Sequence replacements in an antibody Fv modelled against a Microviridae nonstructural protein

The target was a nonstructural protein from unclassified Microviridae, possibly a single domain of it: MHRKRVTMIQKMFSIYDQKSGTFHVPFFKPTHGEAERDFRSAVNDPKSTLNQYPDDFDLYYLGEYDSNVGKFAPLDSPNHCLKAVQCVNPKPLQN

The starting Fv, with its heavy chain (HC) and light chain (LC) each numbered sequentially, was: VH: EVQLVESGGGLVQPGGSLRLSCAASGFTISSYPMSWVRQAPGKGLEWVSVINRGGDTYYADSVKGRFTISRHNSKNTLYLQMNSLRAEDTAVYYCARLDHLKLVWGQGTTVTVSS VL: DIVMTQSPSFLSASVGDRVTITCRASQGIWALFLAWYQQKPGKAPKLLIYAANKLESGVPSRFSGSGSGTEFTLTISSLQPEDFATYYCQQIFKLESGTFGQGTKLEIK

Predicted starting complex, target first:
Amino acid sequence: MHRKRVTMIQKMFSIYDQKSGTFHVPFFKPTHGEAERDFRSAVNDPKSTLNQYPDDFDLYYLGEYDSNVGKFAPLDSPNHCLKAVQCVNPKPLQN
Amino acid sequence: EVQLVESGGGLVQPGGSLRLSCAASGFTISSYPMSWVRQAPGKGLEWVSVINRGGDTYYADSVKGRFTISRHNSKNTLYLQMNSLRAEDTAVYYCARLDHLKLVWGQGTTVTVSS
Amino acid sequence: DIVMTQSPSFLSASVGDRVTITCRASQGIWALFLAWYQQKPGKAPKLLIYAANKLESGVPSRFSGSGSGTEFTLTISSLQPEDFATYYCQQIFKLESGTFGQGTKLEIK
């Protein structure tokens, strides 16, 4: 079985760095939901750099790539998805 | 301005103990994840341990149960307590600070474990 | 968890050559967490590239980095005598375990 339609449309995301004021190397995910879940998961992983510096990073959506025709469809401007600091779950009482 | 100065290295016999110190200046040590990284003679860089901003500690499997990372915030100093030392622990030990996306390194202190 | 593997382990080249060193992660990482270091004998590592492609202050523009996902490269566009050293990649996405490649020693031909 081959998932041609899903794999033909790829959504492009980037992590924005508040310290440098730049968008980092983009990456692809099939859906907004997957990108946002992965970002939230990393923010809430105490072993990750995103967990240690949540004020510094945001997730943005940049556009789509249709691999069927080899065409990018960039947005007019990046769409904000998530602020890492707003993704931080409340800490359990353990301090 | 930012400085990390390691100390406490030396010659020690197998099974012995040693405590390394890393004196930090120019920043507050508890505001950053702090790590120990080691390099055996002629070998590559090996991560040893980290203490994150929240005080959680993590260790490489090769040192887990034998080494303890800690910090003393009023002294602005990071420590590595090394127990049950083995010949393979012989290395230069570096203290490192993770600031955003960059590591800042000390100059290292040498530990030699030998009979 | 994340294992970083460099290739080649040794590289022999002449002054003026273009040199490329590859770093592969055992699982995909966001490129902003990938760094490159230069180390000369008896010295601490020196940061060259952070966030996969950003040059650290004071590093010559002949150094550049690229890559995403699992594959990253460091390029020296025209090798200088002072560039003969050992080079390491590092991931800082996960703060614990296995963060450095094994190193690439660059020697004069």

All structures and outcomes described here were predicted by computation, and none was measured in an experiment.

Trial 1 applied HC D99Y/LC A31R to the starting sequence, and predicted affinity fell sharply. HC D99, in CDR-H3, had only grazed target Y53, while LC A31, in CDR-L1, had packed against V25 in a target loop. The variant could not be placed on the target with confidence, so its contacts were unknown. Both new side chains were much larger and both altered the charge, but the loss could not be assigned to either one. The starting design remained the parent sequence.

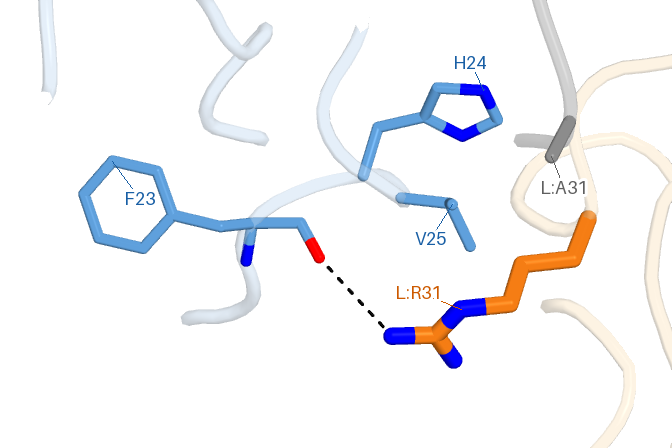
LC A31R is shown near target F23, H24 and V25, with the old side chain in gray, the new one in orange and target residues in blue. Throughout, dashed lines are the polar contacts of just the one model drawn; some don't hold up in repeat predictions, and the text doesn't count them.

Trial 2 tested HC H100N, which was inferior to the parent sequence by the score. This CDR-H3 histidine had formed hydrogen bonds to target D17 and D56 and packed against D17, K19, D56 and F57. Asparagine kept the hydrogen bonds and gained contact with Y53, but no longer packed against D17 or K19. Elsewhere, LC K54 lost its hydrogen bond to target T22, and LC L95 lost contact with target S48. The amide apparently reproduced the polar role of histidine without filling the site as well as the ring did. Histidine was retained.

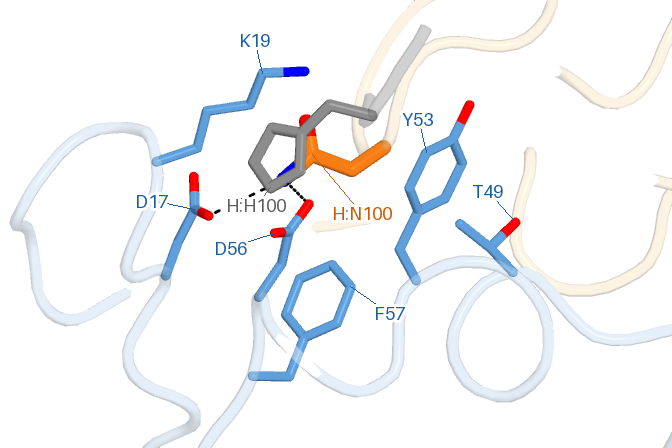
HC H100N is shown with target D17, K19, T49, Y53, D56 and F57.

In trial 3, HC L98D/LC W30F produced a large fall in predicted affinity. HC L98, in CDR-H3, had made a backbone hydrogen bond to target Y53. LC W30, in CDR-L1, had covered a mostly nonpolar patch formed by target strand residues I15 and F27 and helix residues D38, F39, A42 and L50. No reliable model of the new complex emerged. A smaller ring may have underfilled that patch, or a carboxylate may have been poorly accommodated at HC 98. The pair was discarded without these possibilities being separated.

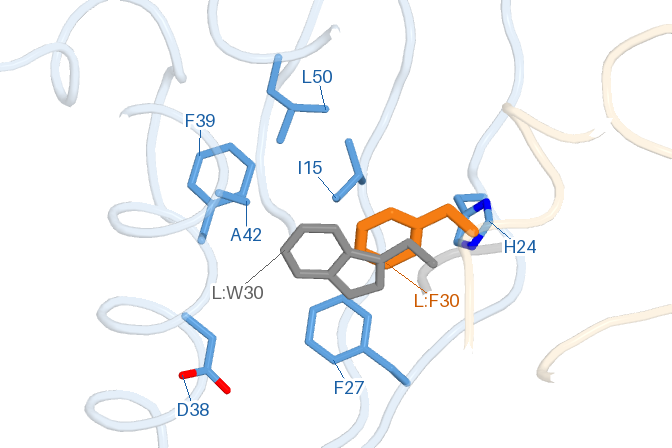
LC W30F is shown with target I15, H24, F27, D38, F39, A42 and L50.

With LC I92A in trial 4, predicted affinity was essentially unchanged. This CDR-L3 position formed a hydrogen bond to target T49 through its backbone, and alanine did so just as isoleucine had. HC L98 gained packing against target T49, while LC L95 lost contact with target S48. The isoleucine side chain therefore seemed to contribute little, and the parent sequence was kept.

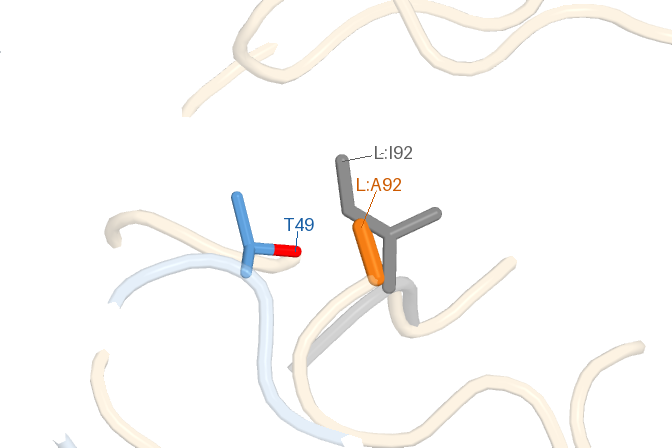
LC I92A is shown with target T49.

Trial 5 introduced LC A51L, and predicted affinity fell. The alanine, in CDR-L2, had lain at the edge of contact with target H24, and leucine packed directly against that loop residue. HC R53 also gained contact with target Y53, but the bond from LC K54 to target T22 and the packing of LC L95 against target S48 disappeared. The added bulk may have disturbed the fit of CDR-L2 by more than the new packing repaid. The replacement was not adopted.

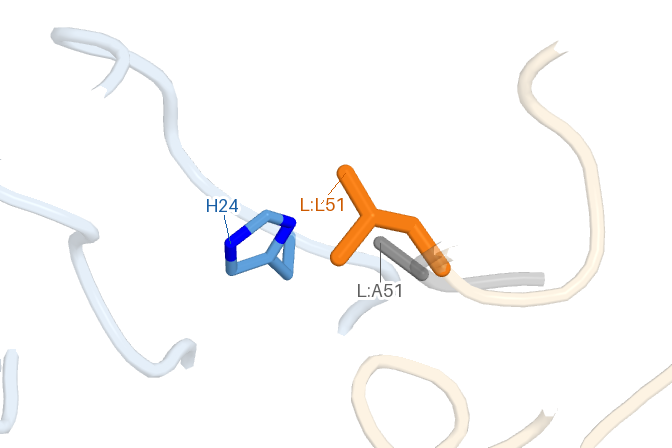
LC A51L is shown with target H24.

LC L95P, in trial 6, was far superior by the score. The CDR-L3 leucine had formed a backbone-to-backbone hydrogen bond with target K47 and packed against K47, S48 and Q52. Proline kept a hydrogen bond through its backbone and packed only against K47. Around it, LC F93 gained a further backbone hydrogen bond to target T49, LC K94 began to pack against target K47, and HC L98 reached target T49, although LC E96 lost contact with K47. Because proline restricts backbone rotation, it plausibly held CDR-L3 in a shape suited to this stretch of the target, which would explain a gain despite its own reduced contact. The variant became the parent sequence.

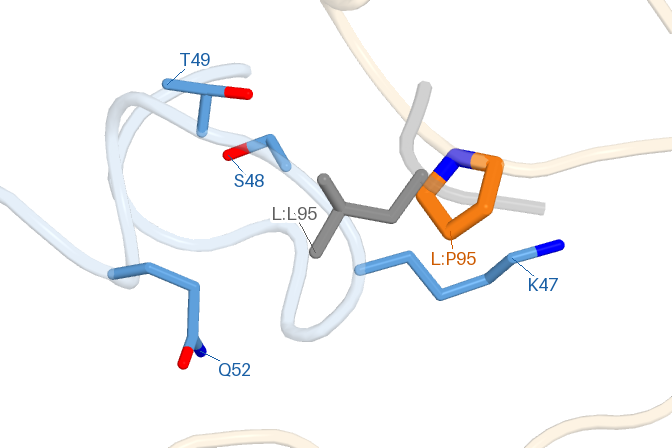
LC L95P is shown with target K47, S48, T49 and Q52.

Trial 7 made the replacement HC H100P, and predicted affinity dropped steeply. The hydrogen bonds to target D17 and D56 were lost, leaving proline packed against only Y53 and F57. Nearby HC L98 no longer packed against target T49 or Y53, and LC K54 lost its bond to target T22. Proline has no hydrogen-bond donor to offer the acidic pair and may also have distorted CDR-H3. Together with the milder loss for asparagine, this suggested that the site needed both polar bonding and the packing of the histidine ring. The parent sequence stood.

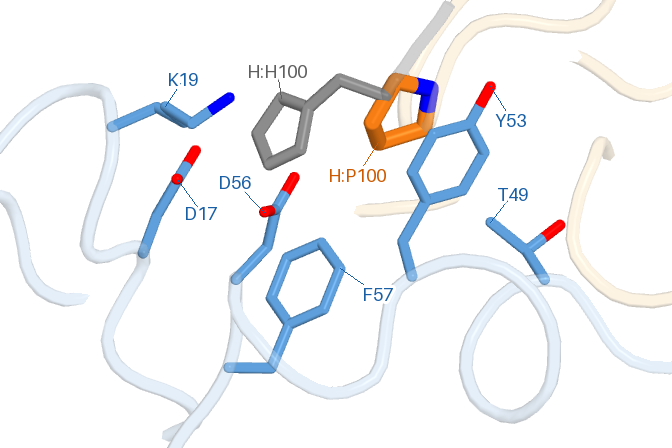
HC H100P is shown with target D17, K19, T49, Y53, D56 and F57.

In trial 8, LC I92L was about level with the parent sequence by the score. The backbone hydrogen bond to target T49 persisted, and no other contact changed. As with alanine, the result was consistent with a position that engaged the target through its main chain. Isoleucine stayed in place.

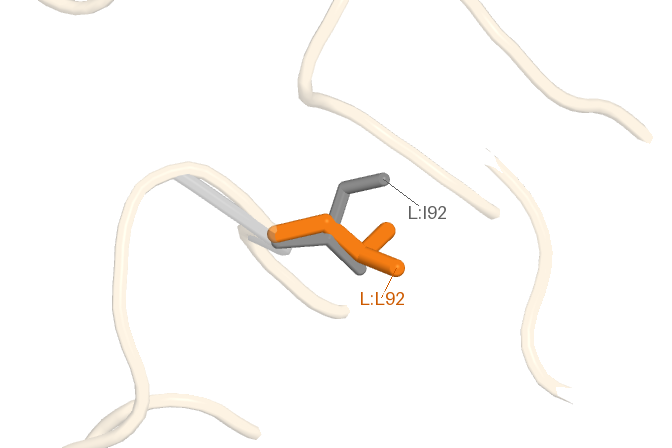
LC I92L is shown, with no target residue near enough to be drawn.

Trial 9 tested LC A51E, which was markedly inferior by the score. Alanine had made only marginal contact with target H24, and the glutamate variant had no dependable predicted binding mode. Glutamate added both bulk and negative charge near target H24 and D17, so crowding or repulsion could have contributed, although no contacts were available to confirm either. The replacement was dropped.

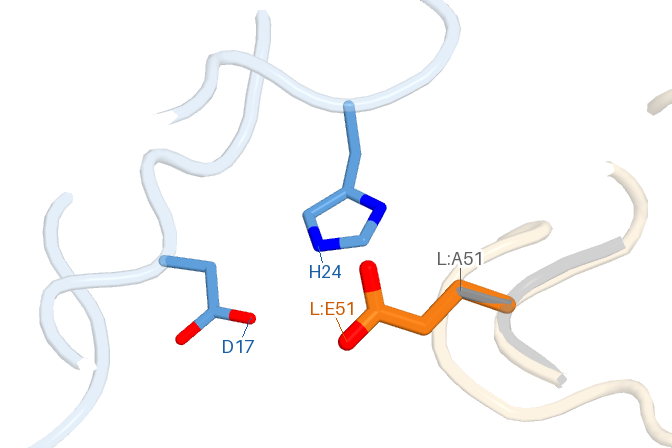
LC A51E is shown laid onto the pose of the parent sequence, with target D17 and H24.

Predicted affinity fell substantially with HC Y32L in trial 10. At this CDR-H1 position, tyrosine and leucine alike only brushed target Y53, and the rest of the interface was unchanged. The contacts did not explain the loss. Tyrosine was kept.

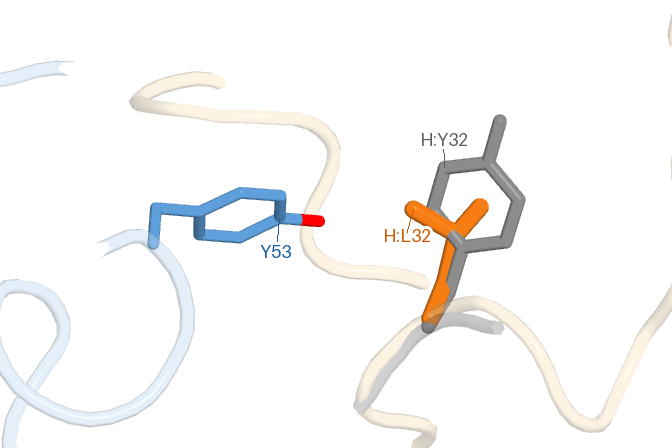
HC Y32L is shown with target Y53.

Trial 11 combined LC A52L/F93L, and predicted affinity rose. In CDR-L2, A52 had made no consistent contact, whereas leucine packed against target H24. In CDR-L3, leucine at 93 preserved the backbone hydrogen bonds to target T49 and the packing against S48, while exchanging contact with A42 for contact with L50. The backbones of LC L32 and LC A51 both gained hydrogen bonds to target H24, and HC Y58 gained packing against target P46. Contacts were lost between LC W30 and target L50, LC A31 and target V25, and LC K54 and target H24. Closer engagement of H24 was a plausible source of the gain, but neither replacement was tested alone. Both were carried into the new parent sequence.

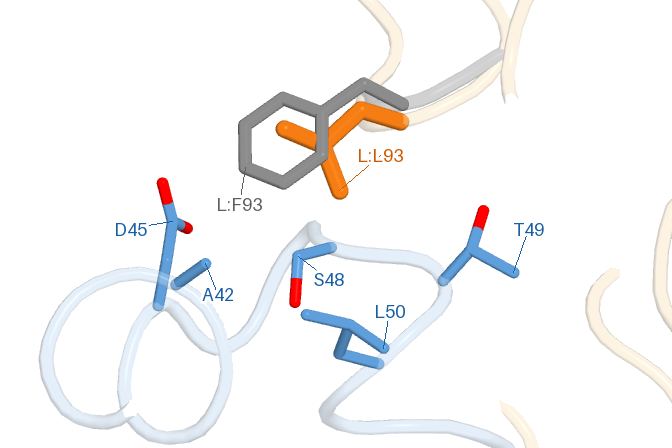
LC F93L is shown with target A42, D45, S48, T49 and L50.

In trial 12, HC D99L/LC K54H was far inferior by the score. Leucine at HC 99 grazed target Y53, much as aspartate had. LC K54, in CDR-L2, by then made only slight contact with target S20 and T22, and histidine made similarly slight contact with H24. LC E96 gained a salt bridge to target K47, while LC K94 stopped packing against it. These small shifts did not account for so large a loss. Both this trial and trial 1 removed HC D99, which raised the possibility that it supported CDR-H3, but each also included another replacement. Neither change was kept.

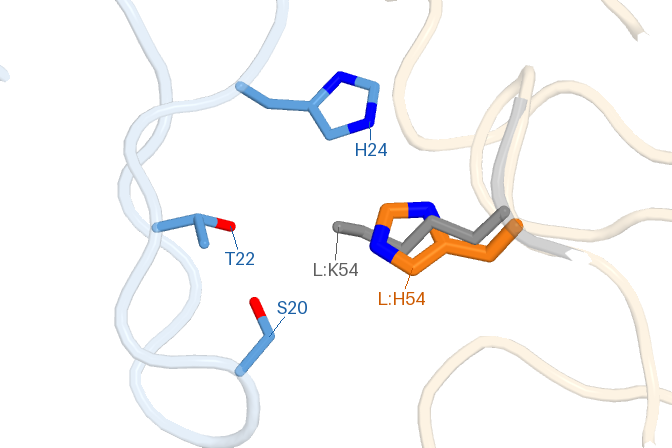
LC K54H is shown with target S20, T22 and H24.

Trial 13 introduced LC L93Y/P95I and gave a steep fall in predicted affinity. Tyrosine at 93 packed against target A42 in place of L50 and still touched S48, but kept only the backbone-to-backbone part of the bonding to T49. Isoleucine at 95 lost the hydrogen bond to target K47 and scarcely reached that residue. The bonds from LC L32 and LC A51 to target H24 also disappeared, while LC W30 regained target L50 and LC L52 gained target V25. Weaker backbone anchoring was a likely cause, consistent with the earlier benefit of proline, although the share of each replacement was unknown. The parent sequence was unchanged.

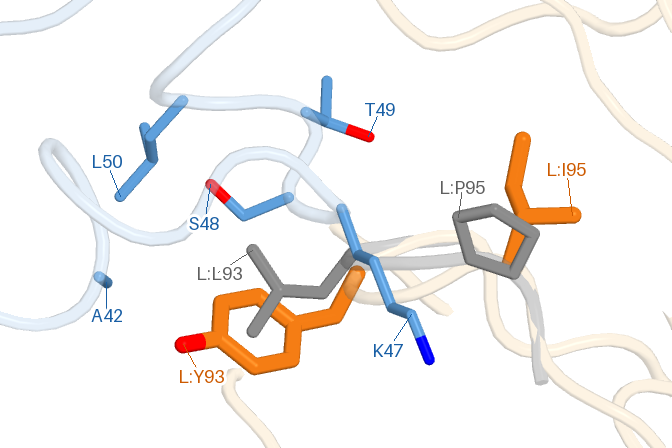
LC L93Y/P95I is shown with target A42, K47, S48, T49 and L50.

LC A51V, in trial 14, was greatly inferior by the score. Valine packed against target H24 but lacked the backbone hydrogen bond that alanine had made to it. Once more, LC E96 gained a salt bridge to target K47 and LC K94 lost its packing there. Leucine, glutamate and valine had all lowered predicted affinity at this position, suggesting that a small side chain let CDR-L2 sit closely against H24. Alanine was retained.

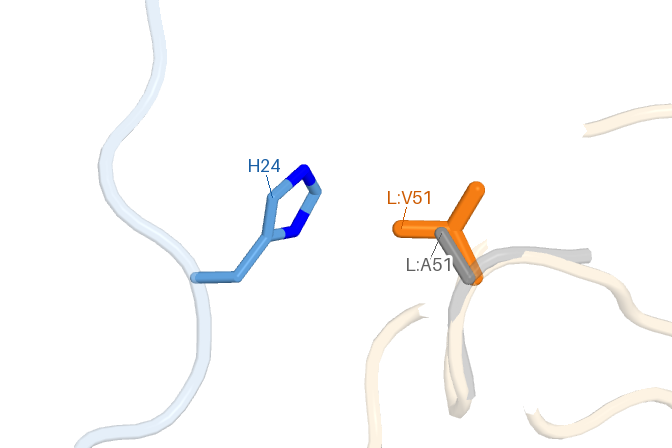
LC A51V is shown with target H24.

Trial 15 tested HC Y32S, and predicted affinity held roughly steady. Serine formed a hydrogen bond to target Y53, which tyrosine had only brushed. The aromatic ring thus appeared dispensable, and the contrast with leucine hinted that a hydroxyl group, or simply some polarity, suited the position. With no clear gain, the parent sequence was kept.

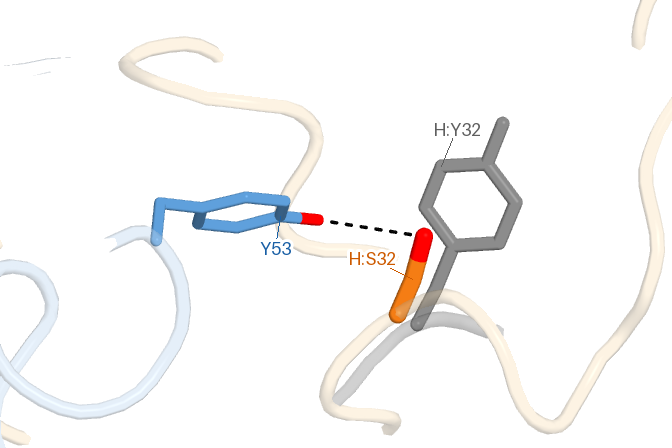
HC Y32S is shown with target Y53.

The best design overall came from trial 11 and carried LC A52L/F93L/L95P with the HC unaltered. It was far superior to the starting design by the score, and its interface was predicted with confidence. Its sequence was: VH: EVQLVESGGGLVQPGGSLRLSCAASGFTISSYPMSWVRQAPGKGLEWVSVINRGGDTYYADSVKGRFTISRHNSKNTLYLQMNSLRAEDTAVYYCARLDHLKLVWGQGTTVTVSS VL: DIVMTQSPSFLSASVGDRVTITCRASQGIWALFLAWYQQKPGKAPKLLIYALNKLESGVPSRFSGSGSGTEFTLTISSLQPEDFATYYCQQILKPESGTFGQGTKLEIK

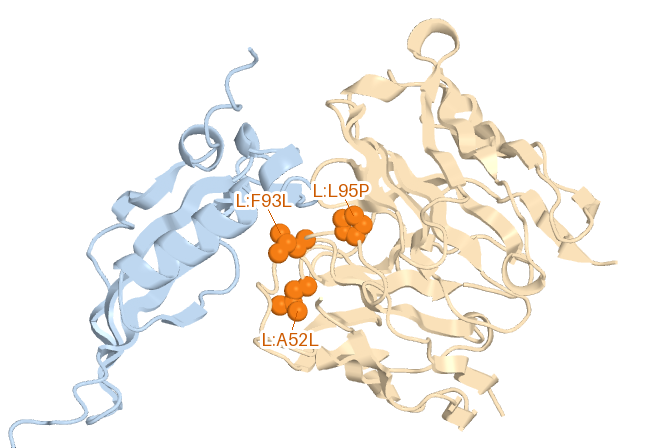
The whole complex is shown with the target in pale blue, the binder in pale orange and the side chains that differ from the start as orange spheres.

The predictions favored a binder that followed target K47 to T49 with the backbone of CDR-L3. Proline at LC 95 gave the clearest gain, LC 92 accepted alanine, leucine or isoleucine, and LC K94 supplied a salt bridge to target D45. At target H24, they favored a small alanine at LC 51 beside a leucine at LC 52, the latter supported only jointly with leucine at LC 93. Histidine was preferred at HC 100, where it bonded to target D17 and D56 and packed against K19 and F57. The large ring of LC W30 covered the patch around target I15, F27 and F39, and HC P33, N52, R53, Y58 and L98 engaged the stretch from target P46 to Y53, though none of these binder residues was varied alone.

The predictions disfavored larger side chains at LC 51, asparagine or proline at HC 100, and leucine at HC 32. Paired replacements that removed HC D99, HC L98 with LC W30, or LC L93 with P95 also fared poorly. In general, added side-chain contact did not reliably raise predicted affinity, and both gains came with new backbone hydrogen bonds to target T49 or H24.